# Minibinder design against a Natrialbaceae response regulator

The target is a response regulator from Natrialbaceae, or possibly one domain of it.

Target sequence: MADDERTHTVTGSHQRTIVVADDEPLYADAHSRMLADRYDVKTVYSGAAALEAVDDSVDVLLVDRRMPSLSGDELLETLAERGATCRTIVVSAIDPSTDALEVKTDGYLTKPVTQRQLADCIERVLE

Starting binder sequence: LKELIEKTRKLAEKDPELRKEFERYLKVFEEDGGDSEEDRINRYHMYRTLYVRMKRYLKRLNQ

Co-folded model of the target and the binder:
């Protein structure tokens, strides 16, 4: 409890880094615009580009499940195998009740999403 | 925004799956769309994305 008072003054000033991965550019760009006011956003349009973009500086990966070549499901599996520490949020047209996600994720949103839904989910997975 | 939604509605009427998707968009933005200028801009971009996807989908069906 005492640690909260000593450290909270700095954490509120840091800008978080979000990677947005979606092979549909209209969605990727729209989601990135929703987040750009509050976050440092890097936008990628494939699973392979997401693998290259996610490093220790990335706080949250926002990823679509259906991407050609390397799907969001496969991307999440690969990141877990590599020990990636970023939080993950799936944003997808797929309802998880009809096609369960077998890989662990910290959040799941079904398209369409509002800016409030995205921001609330990001803050929740970050605490 | 109203004009874009009506254009999208017309496309959605051409196919049952598109109609289901359009109704989902209406529901989400009725429940959590918000009324700020930023909310309206974001809603516009989401409907624009849906409209473009529907046009693309219908074009493929006609091929």
């Amino acid at each position: 409890m005492a640690d909260d008072e000593r450290t909270h003054t700095v954490t509120g000033s840091h800008q978080r880094t979000i990677v947005v991965a979606d092979d549909e550019p209209l969605y990727a760009d729209a989601h990135s615009r929703m987040l750009a006011d509050r976050y440092d956003v890097k936008t990628v349009y494939s699973g392979a580009a997401a693998l290259e973009a996610v490093d220790d500086s990335v706080d949250v990966l926002l990823v679509d499940r259906r991407m050609p070549s390397l799907s969001g499901d496969e991307l999440l599996e690969t990141l877990a195998e590599r020990g990636a520490t970023c939080r993950t949020i799936v944003v997808s047209a797929i309802d998880p009740s009809t096609d369960a996600l077998e890989v662990k994720t910290d959040g799941y949103l079904t398209k369409p999403v509002t800016q409030r839904q995205l921001a609330d989910c990001i803050e929740r997975v970050l605490e | 925004l109203k004009e874009l939604i009506e254009k999208t509605r017309k496309l959605a009427e051409k196919d049952p799956e598109l109609r289901k998707e359009f109704e989902r968009y209406l529901k989400v933005f009725e429940e959590d769309g918000g009324d700020s200028e930023e909310d309206r801009i974001n809603r516009y971009h989401m409907y624009r994305t849906l409209y473009v996807r529907m046009k693309r989908y219908l074009k493929r069906l006609n091929q």

All structures and binding effects described here are computed predictions, not measurements.

## Trial 1

The binder takes two mutations in its second helix, tyrosine 25 to phenylalanine and valine 28 to isoleucine. Their original contacts are unknown, since the starting design has no reliable placement on the target. The modelled interface deteriorates, and the starting design remains the baseline. The variant cannot be placed either, so contacts offer no explanation.

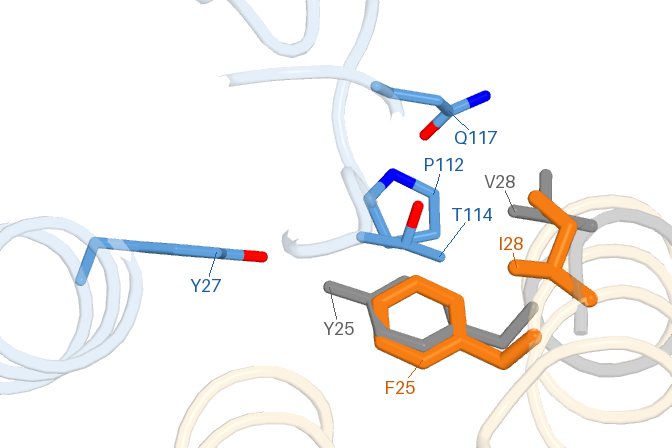
Binder mutations Tyr25 to Phe and Val28 to Ile near target Tyr27, Pro112, Thr114 and Gln117, with old side chains gray, new ones orange and target residues blue. In every panel, a dashed line is a polar contact in that particular model; the discussion ignores those that don't recur across predictions.

## Trial 2

In the third helix of the still unplaced binder, glutamate 38 goes to glutamine and threonine 49 to proline. The modelled interface improves, and both mutations enter the baseline. A defined pose appears, with Pro49 against target Leu26 and Tyr27 and Gln38 making no consistent contact. Proline's compact, nonpolar ring plausibly suits this hydrophobic patch, although the two effects are not separated.

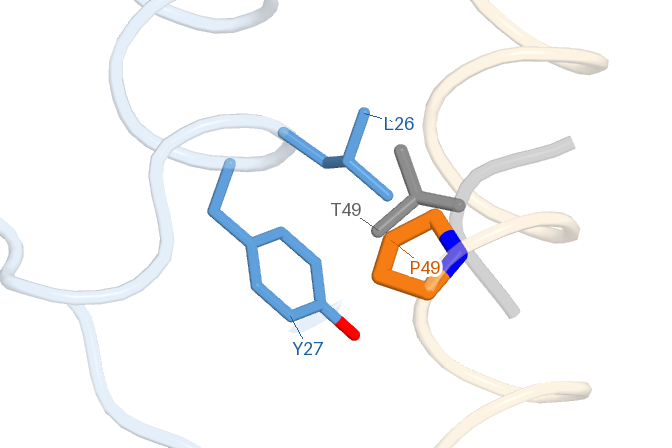
Binder Thr49 to Pro, beside target Leu26 and Tyr27.

## Trial 3

Leucine 50 changes to lysine and arginine 53 to tyrosine. In the baseline, Leu50 grazes target Tyr27 and Arg53 hydrogen-bonds to it. The modelled interface deteriorates sharply, so neither is kept. The binder loses its defined pose, perhaps because a rigid ring cannot reproduce arginine's long, flexible reach.

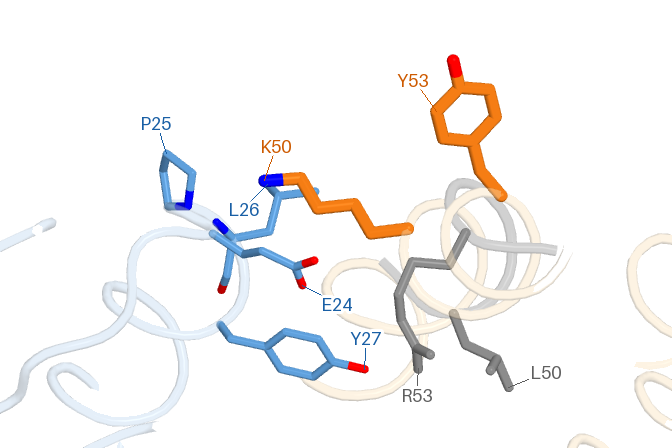
Binder Arg53 to Tyr and Leu50 to Lys, overlaid on the earlier pose near target Leu26 and Tyr27.

## Trial 4

This trial combines aspartate 32 to threonine, arginine 48 to phenylalanine and arginine 53 to tyrosine. Asp32, in the second helix, packs against and hydrogen-bonds to target Thr114 and forms a salt bridge with target Arg116. Arg48 rests on target Leu26, and Arg53 bonds to target Tyr27.

The modelled interface deteriorates greatly and the baseline stands. No reliable pose remains. Neutral threonine cannot form the salt bridge, but either arginine replacement could also be responsible.

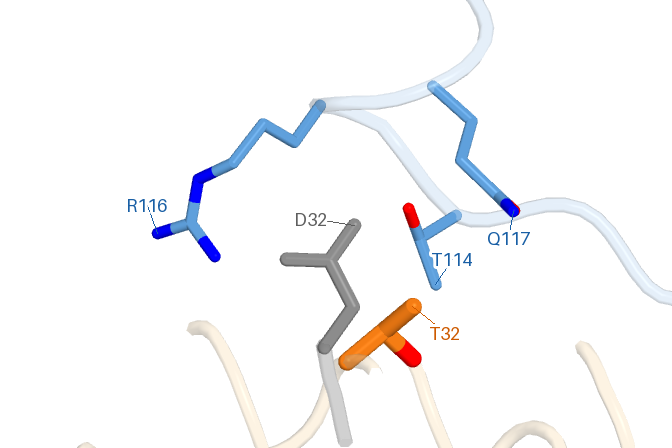
Binder Asp32 to Thr, near target Thr114, Arg116 and Gln117.

## Trial 5

Tyrosine 25 becomes leucine, phenylalanine 29 isoleucine and leucine 50 asparagine. Tyr25 hydrogen-bonds to target Tyr27 and lies on target Pro112, Phe29 covers target Pro112 and Thr114, and Leu50 brushes target Tyr27. The modelled interface deteriorates steeply, and the set is dropped. The pose becomes uncertain, possibly because leucine has neither tyrosine's hydrogen-bonding hydroxyl nor its flat ring.

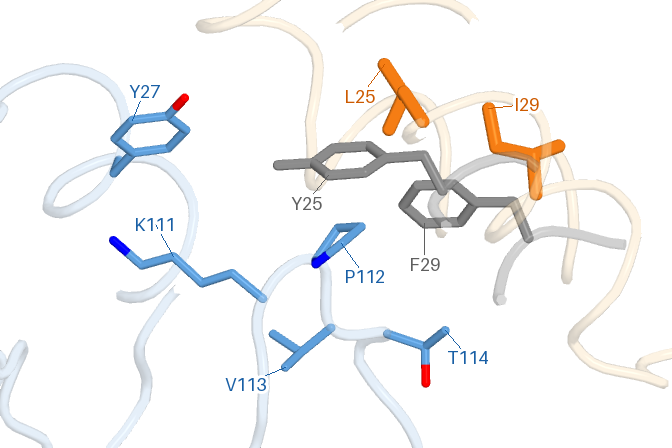
Binder Tyr25 to Leu and Phe29 to Ile, near target Tyr27, Pro112 and Thr114.

## Trial 6

The mutations are arginine 24 to glutamine and phenylalanine 29 to arginine. Arg24 hydrogen-bonds to the backbone of target Lys111, while Phe29 sits against target Pro112 and Thr114. The modelled interface deteriorates markedly, leaving the baseline unchanged. The variant has no dependable placement. Glutamine may be too short to reach the backbone, or a long, charged side chain at 29 may fit poorly against the loop.

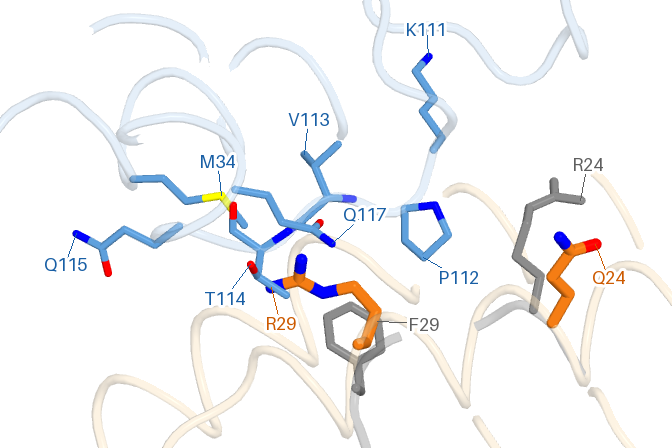
Binder Arg24 to Gln and Phe29 to Arg, overlaid on the earlier pose near target Lys111, Pro112 and Thr114.

## Trial 7

Tyrosine 25 to phenylalanine is paired with arginine 53 to methionine. Both original residues hydrogen-bond to target Tyr27, and Tyr25 also touches target Pro112. The modelled interface deteriorates severely, and the pair is discarded. The pose is lost. These replacements roughly preserve shape while removing the bonding groups, which suggests that at least one of the two hydrogen bonds matters.

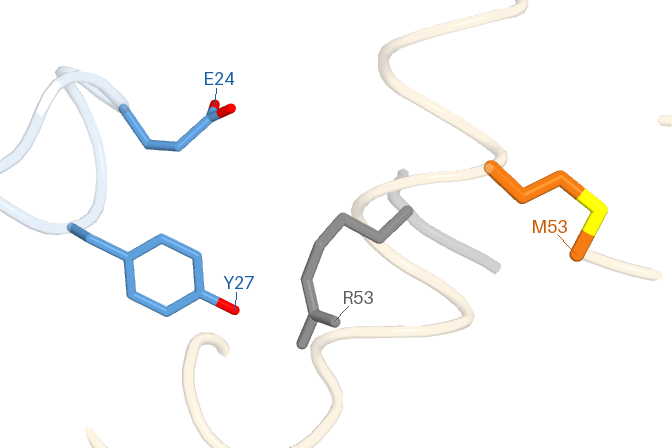
Binder Arg53 to Met, near target Glu24 and Tyr27.

## Trial 8

A single mutation takes arginine 43 to tyrosine, at a third-helix position with no consistent target contact. The modelled interface improves, making this the new baseline. Tyr43 has no consistent contact either, and binder Met46 loses its packing on target Pro112. The contacts do not explain the gain, which may arise within the binder.

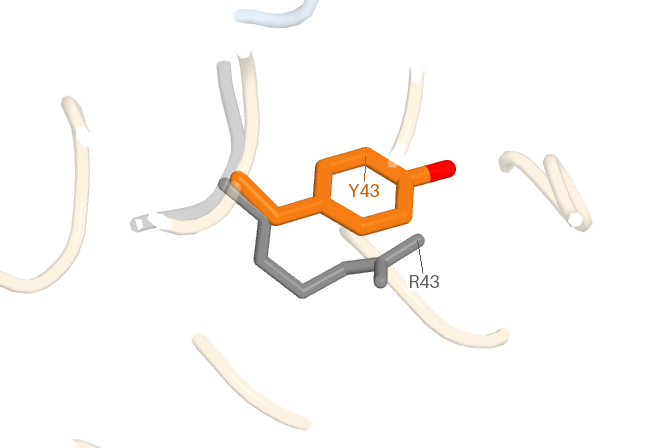
Binder Arg43 to Tyr, with no target residue close enough to draw.

## Trial 9

Tyrosine 25 changes to valine and arginine 53 to phenylalanine. Tyr25 lies against target Pro112, and both residues hydrogen-bond to target Tyr27. The modelled interface deteriorates heavily, so the baseline holds. The binder can no longer be placed reliably. Neither new side chain can hydrogen-bond, supporting the inference from trial 7.

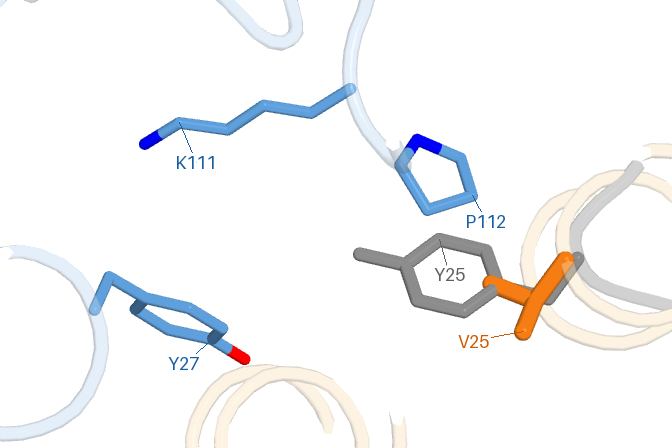
Binder Tyr25 to Val, near target Tyr27, Lys111 and Pro112.

## Trial 10

Phenylalanine 29 goes to alanine and histidine 45 to glutamate. Phe29 contacts target Pro112 and Thr114, and His45, in the third helix, leans on target Arg33. The modelled interface improves, and both mutations are carried forward.

Glu45 forms a salt bridge with target Arg33 and packs against it and target Met34. This charge pairing is a likely contributor, though it is not tested alone. Ala29 makes no consistent contact, so the ring appears dispensable here. Binder Asp32 gains a backbone hydrogen bond with target Arg116, and binder Asn42 trades its hydrogen bond to target Gln115 for packing. Binder Met46 leaves target His31 and Met34 and returns to Pro112.

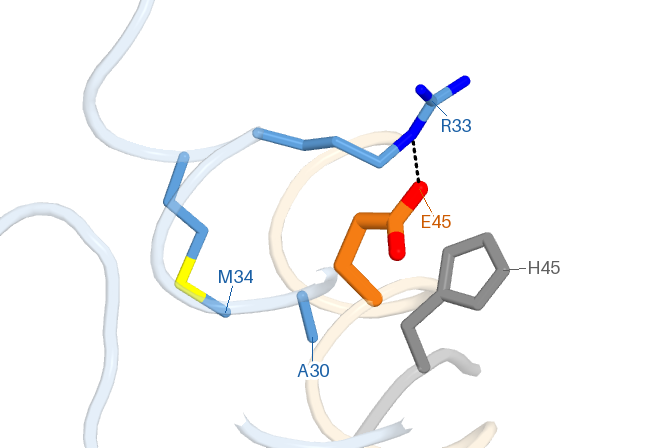
Binder His45 to Glu, beside target Ala30, Arg33 and Met34.

## Trial 11

Glutamate 45 becomes asparagine and proline 49 aspartate. Glu45 holds the salt bridge to target Arg33 and touches target Met34, while Pro49 sits on target Leu26 and Tyr27. The modelled interface deteriorates greatly, and neither mutation is retained.

Asn45 only skims target Arg33, and Asp49 takes over the salt bridge but loses proline's packing. Binder Met46 shifts from target Pro112 to Thr114. A relocated salt bridge apparently cannot make up for the lost contacts.

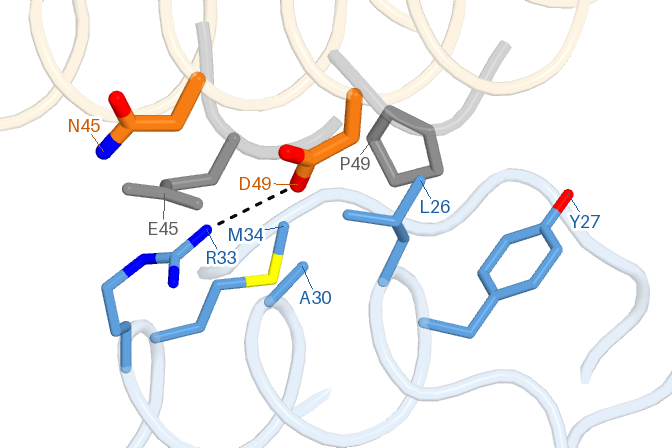
Binder Pro49 to Asp and Glu45 to Asn, near target Leu26, Tyr27, Arg33 and Met34.

## Trial 12

This trial takes asparagine 42 to serine, proline 49 to tryptophan and leucine 50 to valine. Asn42 packs against target Gln115, Pro49 against target Leu26 and Tyr27, and Leu50 lightly against Tyr27. The modelled interface deteriorates sharply and the baseline stays. No clear pose survives. Tryptophan may be too bulky for proline's site, though the other mutations could contribute.

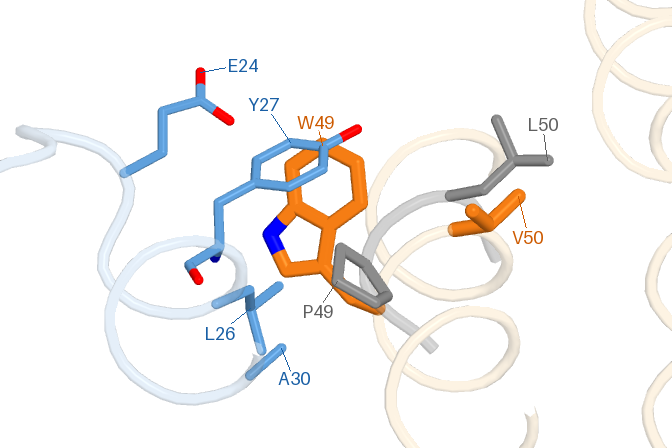
Binder Pro49 to Trp and Leu50 to Val, overlaid on the earlier pose near target Leu26, Tyr27 and Ala30.

## Trial 13

Along the third helix, valine 52 changes to tyrosine, arginine 53 to leucine and arginine 56 to lysine. Val52 rests on target Leu26, which Arg56 just reaches, and Arg53 both packs on and hydrogen-bonds to target Tyr27. The modelled interface deteriorates steeply, so all three are dropped. The placement becomes unreliable. Leucine cannot supply the hydrogen bond, and Tyr52 may crowd target Leu26.

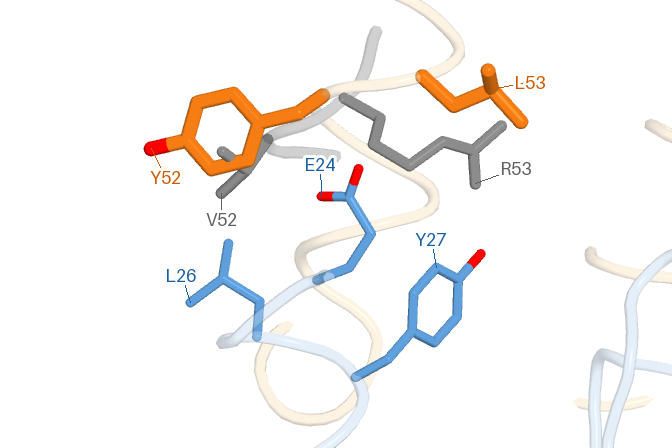
Binder Val52 to Tyr and Arg53 to Leu, near target Glu24, Leu26 and Tyr27.

## Trial 14

Lysine 2 becomes glutamate, glutamine 38 reverts to glutamate and isoleucine 41 becomes lysine. Gln38 grazes target Asp37, while Lys2, in the first helix, and Ile41, in the third, have no consistent target contact. The modelled interface improves, and all three join the baseline.

Glu2 and Lys41 also make no lasting contact, and binder Pro49 extends its packing to target Ala30. Glu38 puts a negative charge near target Asp37, which is normally unfavorable, so the mutated residues' own contacts do not explain the gain.

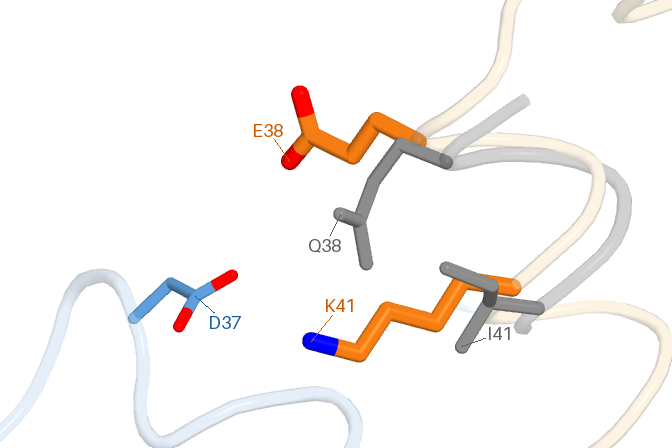
Binder Gln38 to Glu and Ile41 to Lys, with target Asp37.

## Trial 15

The mutations are arginine 24 to glycine, valine 28 to aspartate and arginine 53 to glutamate. Arg24 bonds to the backbone of target Lys111, Val28 lies on target Pro112, and Arg53 packs against and bonds to target Tyr27. The modelled interface deteriorates severely, and the set is discarded. The pose is lost, plausibly because both arginines' contacts go and a charge faces a nonpolar ring. Glycine may also loosen the helix.

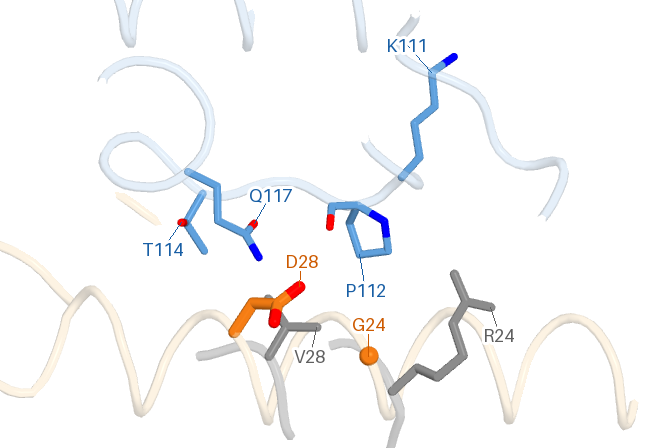
Binder Val28 to Asp and Arg24 to Gly, near target Lys111 and Pro112.

## Trial 16

Aspartate 39, which forms a salt bridge from the third helix to target Arg116, changes to phenylalanine. The modelled interface deteriorates greatly and the baseline is kept. This mutation alone is enough to leave the binder without a defined pose. The lost charge pairing is the likely reason, though the ring's bulk may also matter.

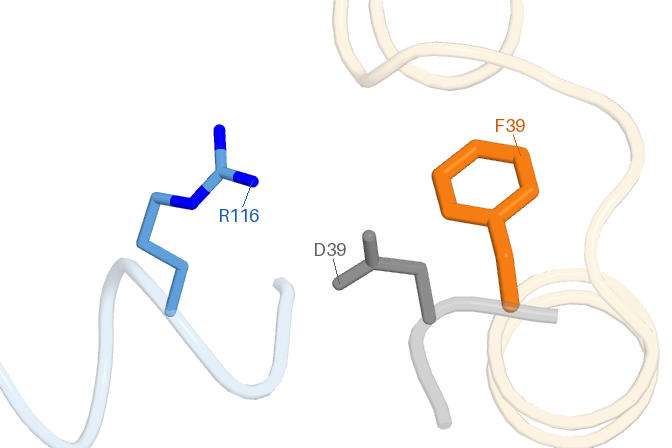
Binder Asp39 to Phe, beside target Arg116.

## Trial 17

Valine 28 goes to phenylalanine and arginine 48 to tyrosine. Val28 contacts target Pro112, and Arg48 sits near the similarly charged target Arg33. The modelled interface deteriorates markedly, so neither is adopted. No reliable pose remains, even with the like-charge pairing removed. One or both aromatic rings may be too large for their sites.

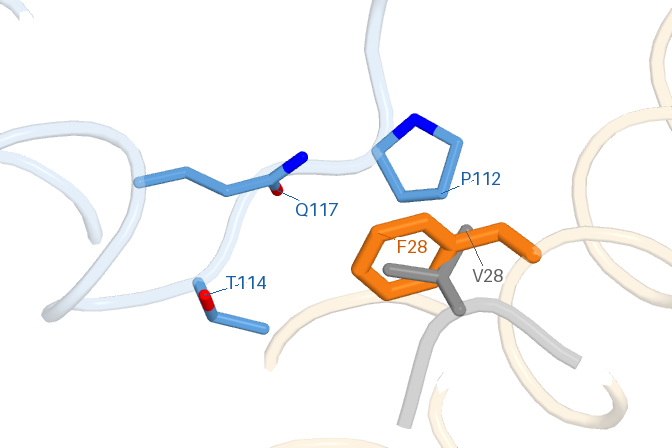
Binder Val28 to Phe, near target Pro112, Thr114 and Gln117.

## The best design and what the target favors

The best design is the baseline from trial 14, whose modelled interface is well defined and greatly improved over the start. It differs from the start at Glu2, Ala29, Lys41, Tyr43, Glu45 and Pro49.

Final binder sequence: LEELIEKTRKLAEKDPELRKEFERYLKVAEEDGGDSEEDRKNYYEMYRPLYVRMKRYLKRLNQ

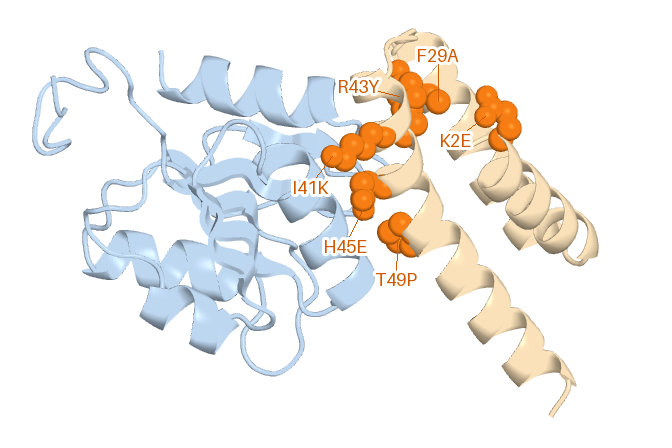
The final complex, with the target pale blue, the binder pale orange and side chains that differ from the start as orange spheres.

The predictions favor acidic partners for two target arginines: binder Asp32 and Asp39 for Arg116, and binder Glu45 for Arg33. They also favor compact nonpolar side chains, with binder Pro49 on target Leu26, Tyr27 and Ala30, Val52 on target Leu26, and Val28 on target Pro112, alongside the longer Met46. Binder Tyr25 and Arg53 supply hydrogen bonds to target Tyr27, binder Arg24 bonds to the backbone of target Lys111, and binder Asn42 rests on target Gln115.

The modelled results argue against removing those acids or hydrogen-bonding groups, and against large rings or charges at binder positions 28 and 49. Among these cautions, only the one for Asp39 rests on a single mutation, and the others are inferred from combinations.